# Nanobody variants against a Brix domain protein

The target was a Brix domain-containing protein from Candidatus Verstraetearchaeota. Its site combined strands, loops and a helix, with hydrophobic side chains lying among charged ones.

Target sequence: MYVLLTTSLRPNPRIRNFCKDLVSTSLIFYYHTRGKMNILSLFSYASSIKANRVWIVYSRHGNPGMINFFNLDRNEKIGAIFIKGVTLKRELSNVYSKSTKNNSIKLFLEDEKLKGLYELIKLAISSEEIFSSENITRIEISKNKEGLAEIKFIDDKTNLLCGPKVIVKGYIKEDKVEFFN

Starting nanobody, numbered sequentially along the chain: QVQLVESGGGLVQAGGSLRLSCAASGRTFSRIAMGWFRQAPGKEREIVGAISSSGGSTYYADSVRGRVTISRDYAQNTVYLQMNSLKPEDTAVYYCAAGFIAEPSDLPYRVEYQYWGQGTQVTVSS

Backbone model:
């Protein structure tokens, strides 16, 4: 089962590059151009390609500002993250520059105060069999020096970053809304 | 947590008017879009109207267009649904809903709304 990754309507190049970087982290991501699709059309398309999750990336001031996560098995919004900023792969040093062939994701929580965000991301990528194989992408969730959350994508084999760095200033999970300071 | 409390429901004669209110608690009111949905017995919950977080965009279902107005008051953290020319077909439980909806074109879709009130009954007698 795939995660369908797409954008809001009319994305700019930086939003598209962010999505390209996300897709390059794992084979579980499938990118599709949003075009003029509304949410119902988008969900119908996602189902046709066997995706059970949808991620929609929205812009703010020309940068990625928010990602909404949807569960198609339950026809519900899982939640969202609010993005302070991103560092694209081309802006990083010592990065795995190619697309990985990794088909498994393992999440790591490095600060217990971020457990809510960890559980949100786990639900956002969950398929019943996303783990326990070779070719693993690690998603590491930690606090940065400003007290915000940082999400990193790391190729387990090379220990190099293989996706964008994402600084998260808040999130929504079920009934909980949290903004970091 | 966003908590929503509806008020203003009741019994009204056909042709009459009602104003529903939804008080929102929490510190995120200015960041959320608000919607009114309704559910008649044996029917699915349907959108009635919605308003963006900024108040600059609204949506109204075709079945109520021209008869309802949605507005919001940021000082009171409250959203209103003014319903006029009420018909027996408008009889339903009315729910206030809220969500972080980034684009106005997404306002009509129930899946975008994560927070829901308990509902208030509106009954329109003939």
């Amino acid at each position: 089962m795939y995660v369908l990754l797409t954008t809001s309507l009319r994305p700019n190049p930086r939003i598209r590059n962010f999505c390209k970087d996300l897709v390059s982290t794992s084979l579980i991501f499938y990118y599709h151009t949003r075009g003029k699709m509304n949410i119902l059309s988008l969900f119908s398309y996602a189902s046709s390609i066997k995706a059970n999750r949808v991620w929609i990336v929205y812009s703010r001031h020309g940068n990625p500002g928010m990602i909404n996560f949807f569960n198609l098995d339950r026809n519900e919004k899982i939640g969202a993250i609010f993005i302070k900023g991103v560092t694209l792969k081309r802006e990083l040093s010592n990065v795995y520059s190619k697309s990985t062939k990794n088909n498994s994701i393992k999440l790591f929580l490095e600060d217990e105060k971020l457990k809510g965000l960890y559980e949100l991301i786990k639900l956002a990528i969950s398929s019943e069999e996303i783990f326990s194989s070779e070719n693993i992408t690690r998603i590491e969730i930690s606090k940065n020096k400003e007290g915000l959350a940082e999400i990193k994508f790391i190729d387990d084999k090379t220990n190099l970053l293989c996706g964008p760095k994402v600084i998260v200033k808040g999130y929504i999970k079920e009934d909980k809304v949290e903004f970091f300071n | 947590q966003v908590q929503l409390v509806e008020s203003g429901g009741g019994l009204v004669q056909a042709g009459g008017s009602l104003r529903l209110s939804c008080a929102a608690s929490g510190r995120t009111f200015s960041r959320i879009a608000m919607g009114w949905f309704r559910q008649a017995p044996g029917k699915e919950r349907e959108i009635v109207g919605a308003i963006s977080s900024s108040g600059g965009s609204t949506y109204y279902a075709d079945s109520v267009r021209g008869r309802v107005t949605i507005s919001r008051d940021y000082a009171q953290n409250t959203v209103y649904l003014q319903m006029n020319s009420l018909k027996p077909e408008d009889t339903a439980v009315y729910y206030c809903a809220a969500g972080f909806i980034a684009e106005p074109s997404d306002l009509p879709y129930r899946v975008e709304y994560q927070y829901w009130g308990q509902g208030t009954q509106v009954t329109v007698s003939s």

All structures and outcomes were computed, and none was measured experimentally.

## 1. Positions 100 and 111

The CDR3 mutations were F to L at position 100 and V to I at position 111. F100 had touched target F82, I172 and V177, and V111 target F43, F70 and E76. The pair rendered predicted binding far weaker. L100 lost target V177, while I111 added target N75. Leucine may have filled the ring's space poorly, but neither mutation was isolated.

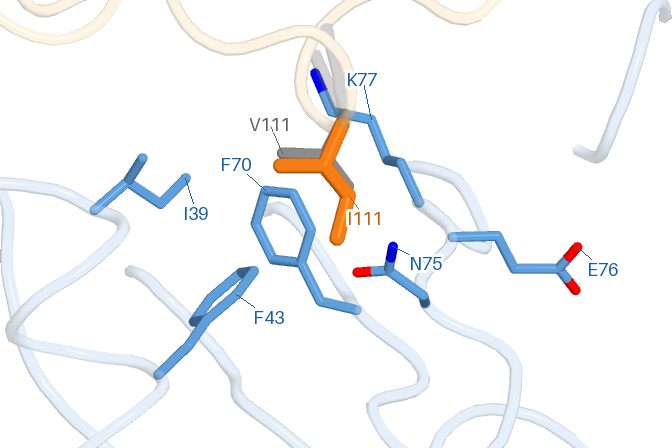
V to I at position 111 (old gray, new orange), with target F43, F70 and E76 (blue). Throughout, dashed lines are the polar contacts of just the one model drawn; a bond that most other predictions lack is treated as absent in the text.

## 2. Positions 100, 114 and 115

This variant combined F to M at position 100, Q to W at 114 and Y to M at 115. The old residues had met the target's F82 patch, K77 and D175, respectively. The binder was predicted to hold on far more loosely than the running best. No reliable pose emerged to explain why.

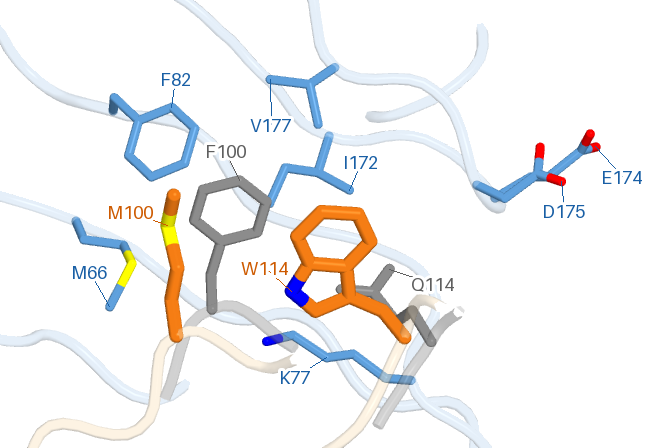
F to M at position 100 and Q to W at 114, with target K77, F82 and I172.

## 3. Position 31

R to Q at position 31 replaced a CDR1 residue resting against target F179. The computed verdict was inconsequential. Q31 only grazed F179, while binder E103 gained target L9 and binder D106 formed a salt bridge with target R34, possibly compensating.

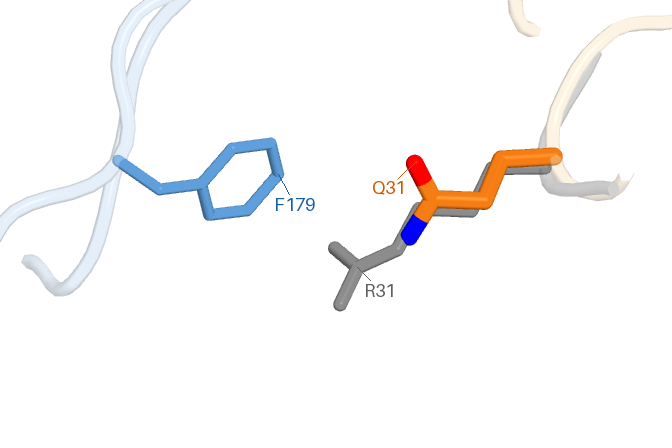
R to Q at position 31, with target F179.

## 4. Positions 100 and 109

F to H at position 100 accompanied Y to W at 109. F100 had occupied the target's F82 patch, while Y109 had hydrogen-bonded to target N38 and touched I39 and L40. The mutations greatly weakened predicted binding. The binder could not be placed confidently, leaving the cause unresolved.

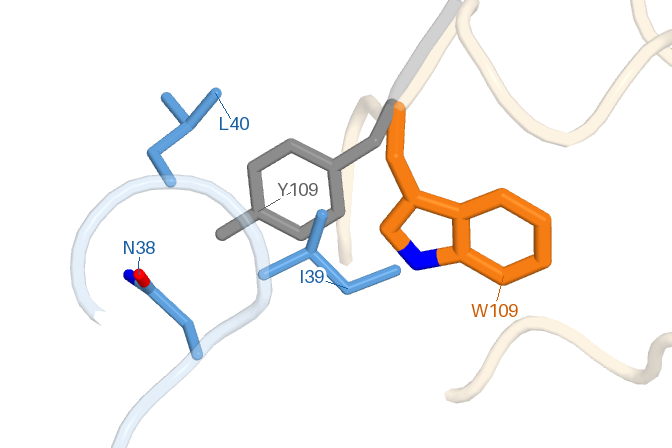
Y to W at position 109, overlaid on the earlier pose, with target N38, I39 and L40.

## 5. Position 112

E to M at position 112 replaced a residue that touched target I39 and held target K77 by a salt bridge and a backbone hydrogen bond. It made the binder more potent in prediction, giving a new running best. M112 lost both bonds but lay against target I39 and F70, and binder Q114 gained a hydrogen bond to K77. This hydrophobic spot probably suited methionine better than a carboxylate, which is costly to strip of water.

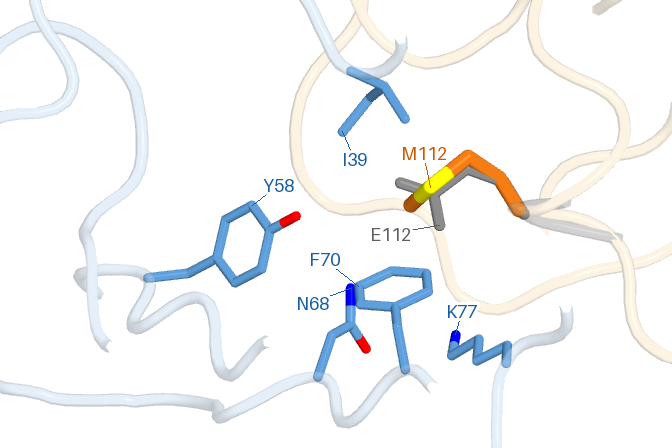
E to M at position 112, with target I39, F70 and K77.

## 6. Positions 32 and 114

I to L at position 32 came with Q to D at 114. I32 had no steady contact, and Q114 had hydrogen-bonded to target K77. The binder was expected to hold on more tightly, and both mutations were kept. D114 formed a salt bridge with K77, although binder F100 lost its backbone bond there. Charge pairing was the likelier cause, since L32 also lacked steady contact, but neither was tested alone.

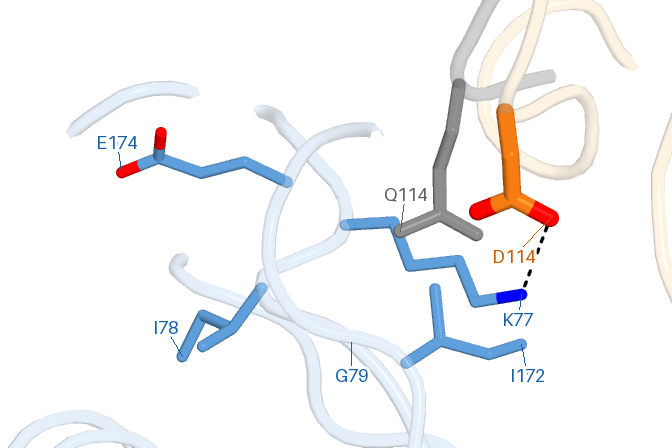
Q to D at position 114, with target K77.

## 7. Positions 100 and 109

F to Y at position 100 and Y to L at 109 altered the rings on the target's F82 patch and N38–L40 stretch. The predicted effect was strongly detrimental. Y100 lost target V177, L109 retained only target I39, and binder D106 lost its bonds to target R34 and Y58. Leucine's shorter reach and lack of a hydroxyl plausibly contributed.

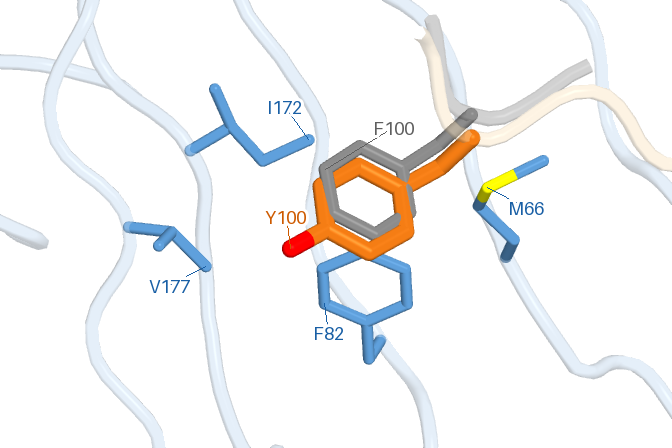
F to Y at position 100, with target F82, I172 and V177.

## 8. Positions 100, 103 and 106

The mutations were F to I at position 100, E to Y at 103 and D to S at 106. F100 had covered the target's F82 patch, E103 had touched target S8 and bonded to L9's backbone, and D106 had engaged target R34, I39 and Y58. Together they sharply weakened modelled binding. Without a dependable pose, the contacts offered no explanation.

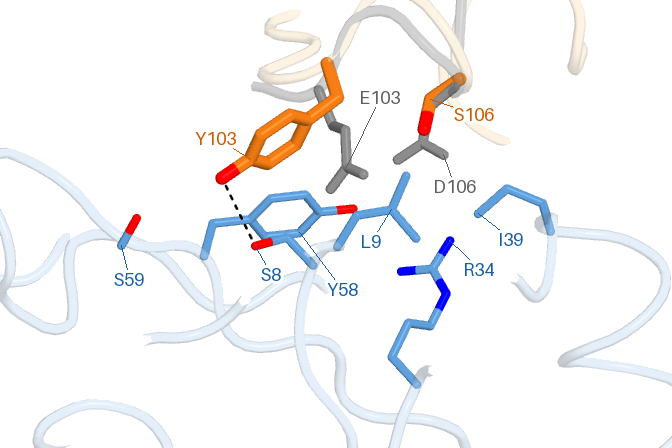
E to Y at position 103 and D to S at 106, with target L9, R34 and Y58.

## 9. Position 106

D to E at position 106 lengthened the acid bonded to target R34 and Y58. It left the binder about equally potent in prediction and was not kept. E106 preserved both bonds and added packing against Y58, but binder E103 lost target S8 and its bond to L9's backbone. These changes may have cancelled out.

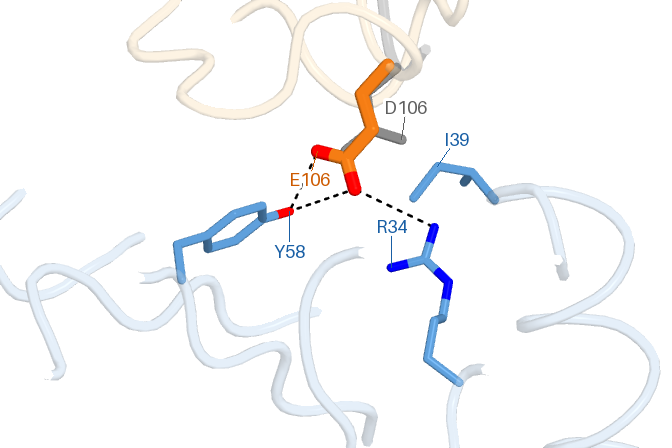
D to E at position 106, with target R34, I39 and Y58.

## 10. Positions 100 and 115

F to M at position 100 and Y to W at 115 replaced residues on the target's F82 patch and D175. The modelled binder held on about as tightly as the running best, which stood. M100 lost target V177, while W115 reached target I172 and V177 and hydrogen-bonded to D175's backbone. Tryptophan perhaps covered what methionine vacated.

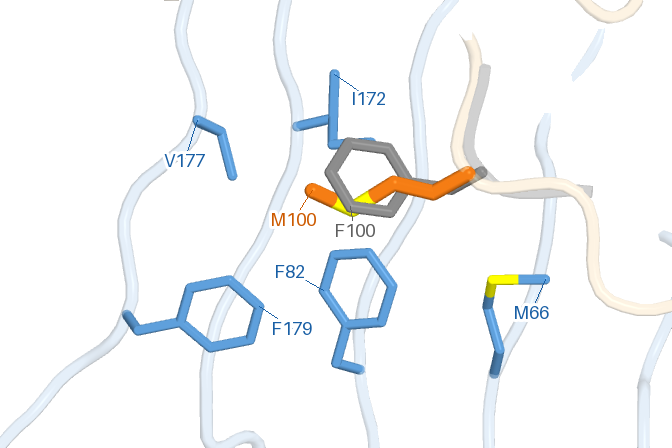
F to M at position 100, with target F82, I172 and V177.

## 11. Position 28

T to I at position 28 changed a CDR1 residue that brushed target V177 and F179. The computed effect was negligible, and the mutation was dropped. I28 only skimmed V177, probably too peripheral for added hydrophobicity to matter.

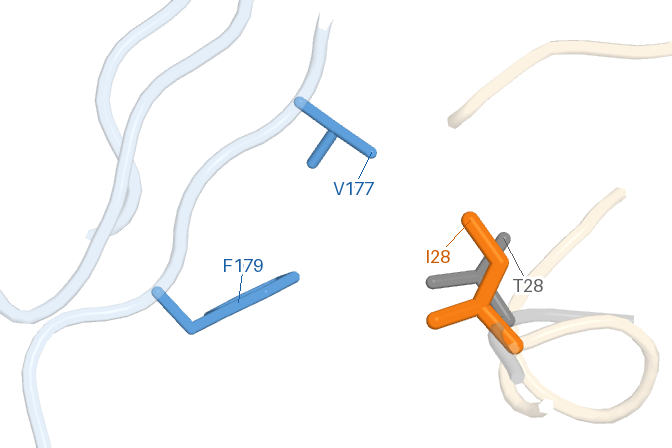
T to I at position 28, with target V177 and F179.

## 12. Positions 114 and 115

D to Y at position 114 and Y to H at 115 replaced the partners of target K77 and D175. Predicted binding weakened greatly. H115 still touched D175, and Y114 contacted target K77, G79 and I172, bonding to G79's backbone. The new contacts apparently could not offset the lost salt bridge, though histidine may also have cost something.

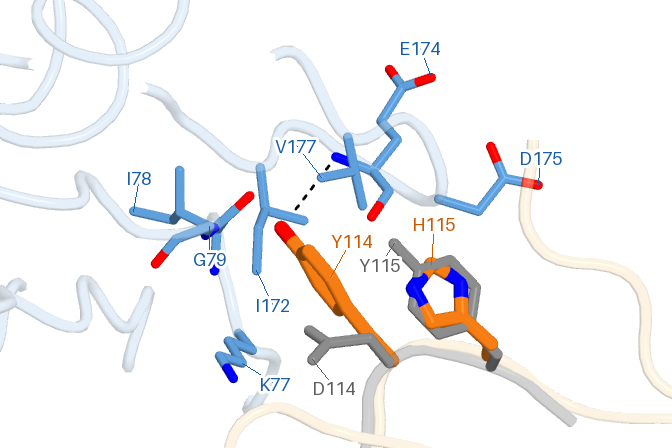
D to Y at position 114 and Y to H at 115, with target K77, G79 and D175.

## 13. Positions 100 and 111

F to Y at position 100 joined V to L at 111. F100 had sat on the target's F82 patch, and V111 on target F43, F70 and E76. The pair made the binder less potent in prediction. Y100 kept the patch, while L111 traded target F70 for N75. Either leucine's shape or a hydroxyl in nonpolar surroundings could have been responsible.

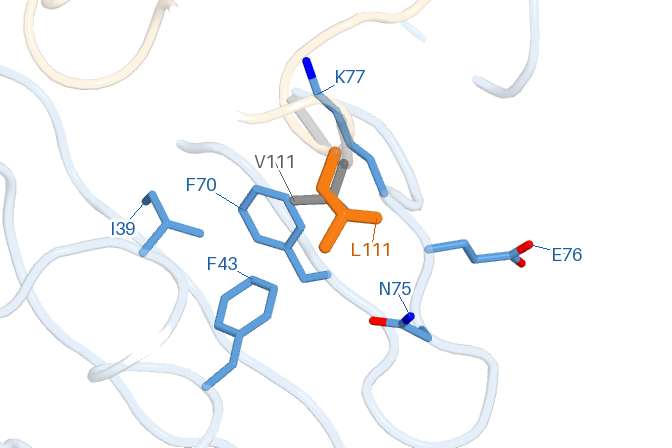
V to L at position 111, with target F43, F70 and N75.

## 14. Position 109

Y to Q at position 109 replaced the ring lying on target N38, I39 and L40. The binder was predicted to hold on more loosely than the running best. Q109 touched only I39, binder D106 lost its salt bridge to target R34, and binder M112 lost target I39. Tyrosine therefore seemed to brace the surrounding loop as well.

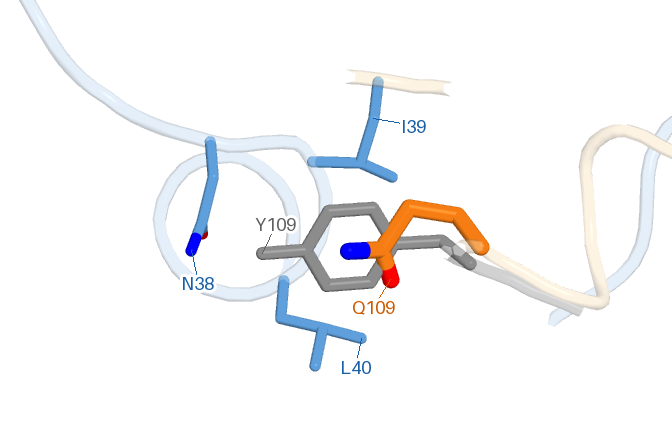
Y to Q at position 109, with target N38, I39 and L40.

## 15. Positions 105, 106 and 111

This variant combined S to A at position 105, D to E at 106 and V to I at 111. S105 had grazed target L9, D106 had bonded to target R34 and Y58, and V111 had touched target F43, F70 and E76. The computed verdict was beneficial, and all three were kept. Those contacts persisted and E106 added packing against Y58, while binder E103 lost target S8 and its L9 backbone bond. Snugger packing may have helped, but the contacts did not single out a cause.

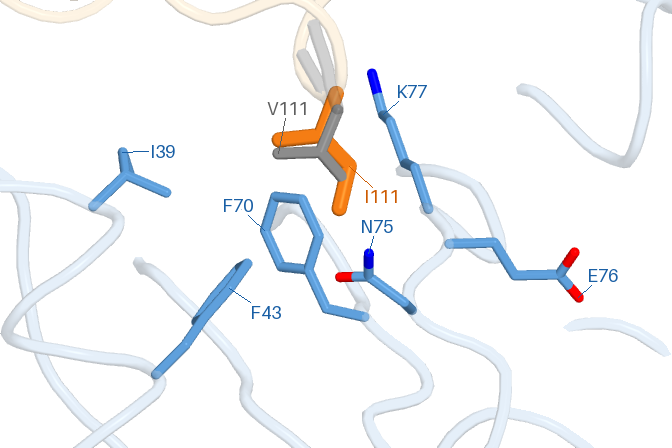
V to I at position 111, with target F43, F70 and E76.

## What the target wanted

Variant 15 was the overall best, carrying L32, A105, E106, I111, M112 and D114. Its predicted binding was far better than the starting design's.

Final sequence: QVQLVESGGGLVQAGGSLRLSCAASGRTFSRLAMGWFRQAPGKEREIVGAISSSGGSTYYADSVRGRVTISRDYAQNTVYLQMNSLKPEDTAVYYCAAGFIAEPAELPYRIMYDYWGQGTQVTVSS

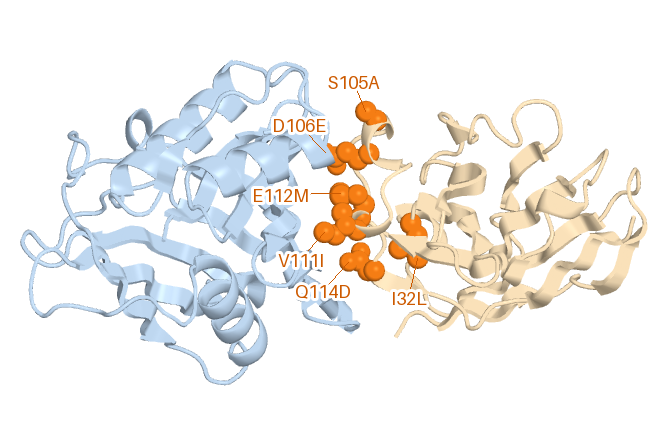
The final complex, with the target pale blue, the binder pale orange and mutated side chains as orange spheres.

The predictions favored an interface carried by CDR3. Its aromatic anchors were F100, against target F82, I172 and V177, and Y109, against target N38, I39 and L40. They favored a branched hydrophobic residue at 111, valine or isoleucine, for target F43 and F70, and methionine over glutamate at 112. Acids at 106 and 114 complemented target R34 and K77.

The predictions argued against replacing binder Y109 or removing those acids. Replacing F100, never tried alone, was tolerated only alongside W115, which suggested that target V177 should not be left uncovered.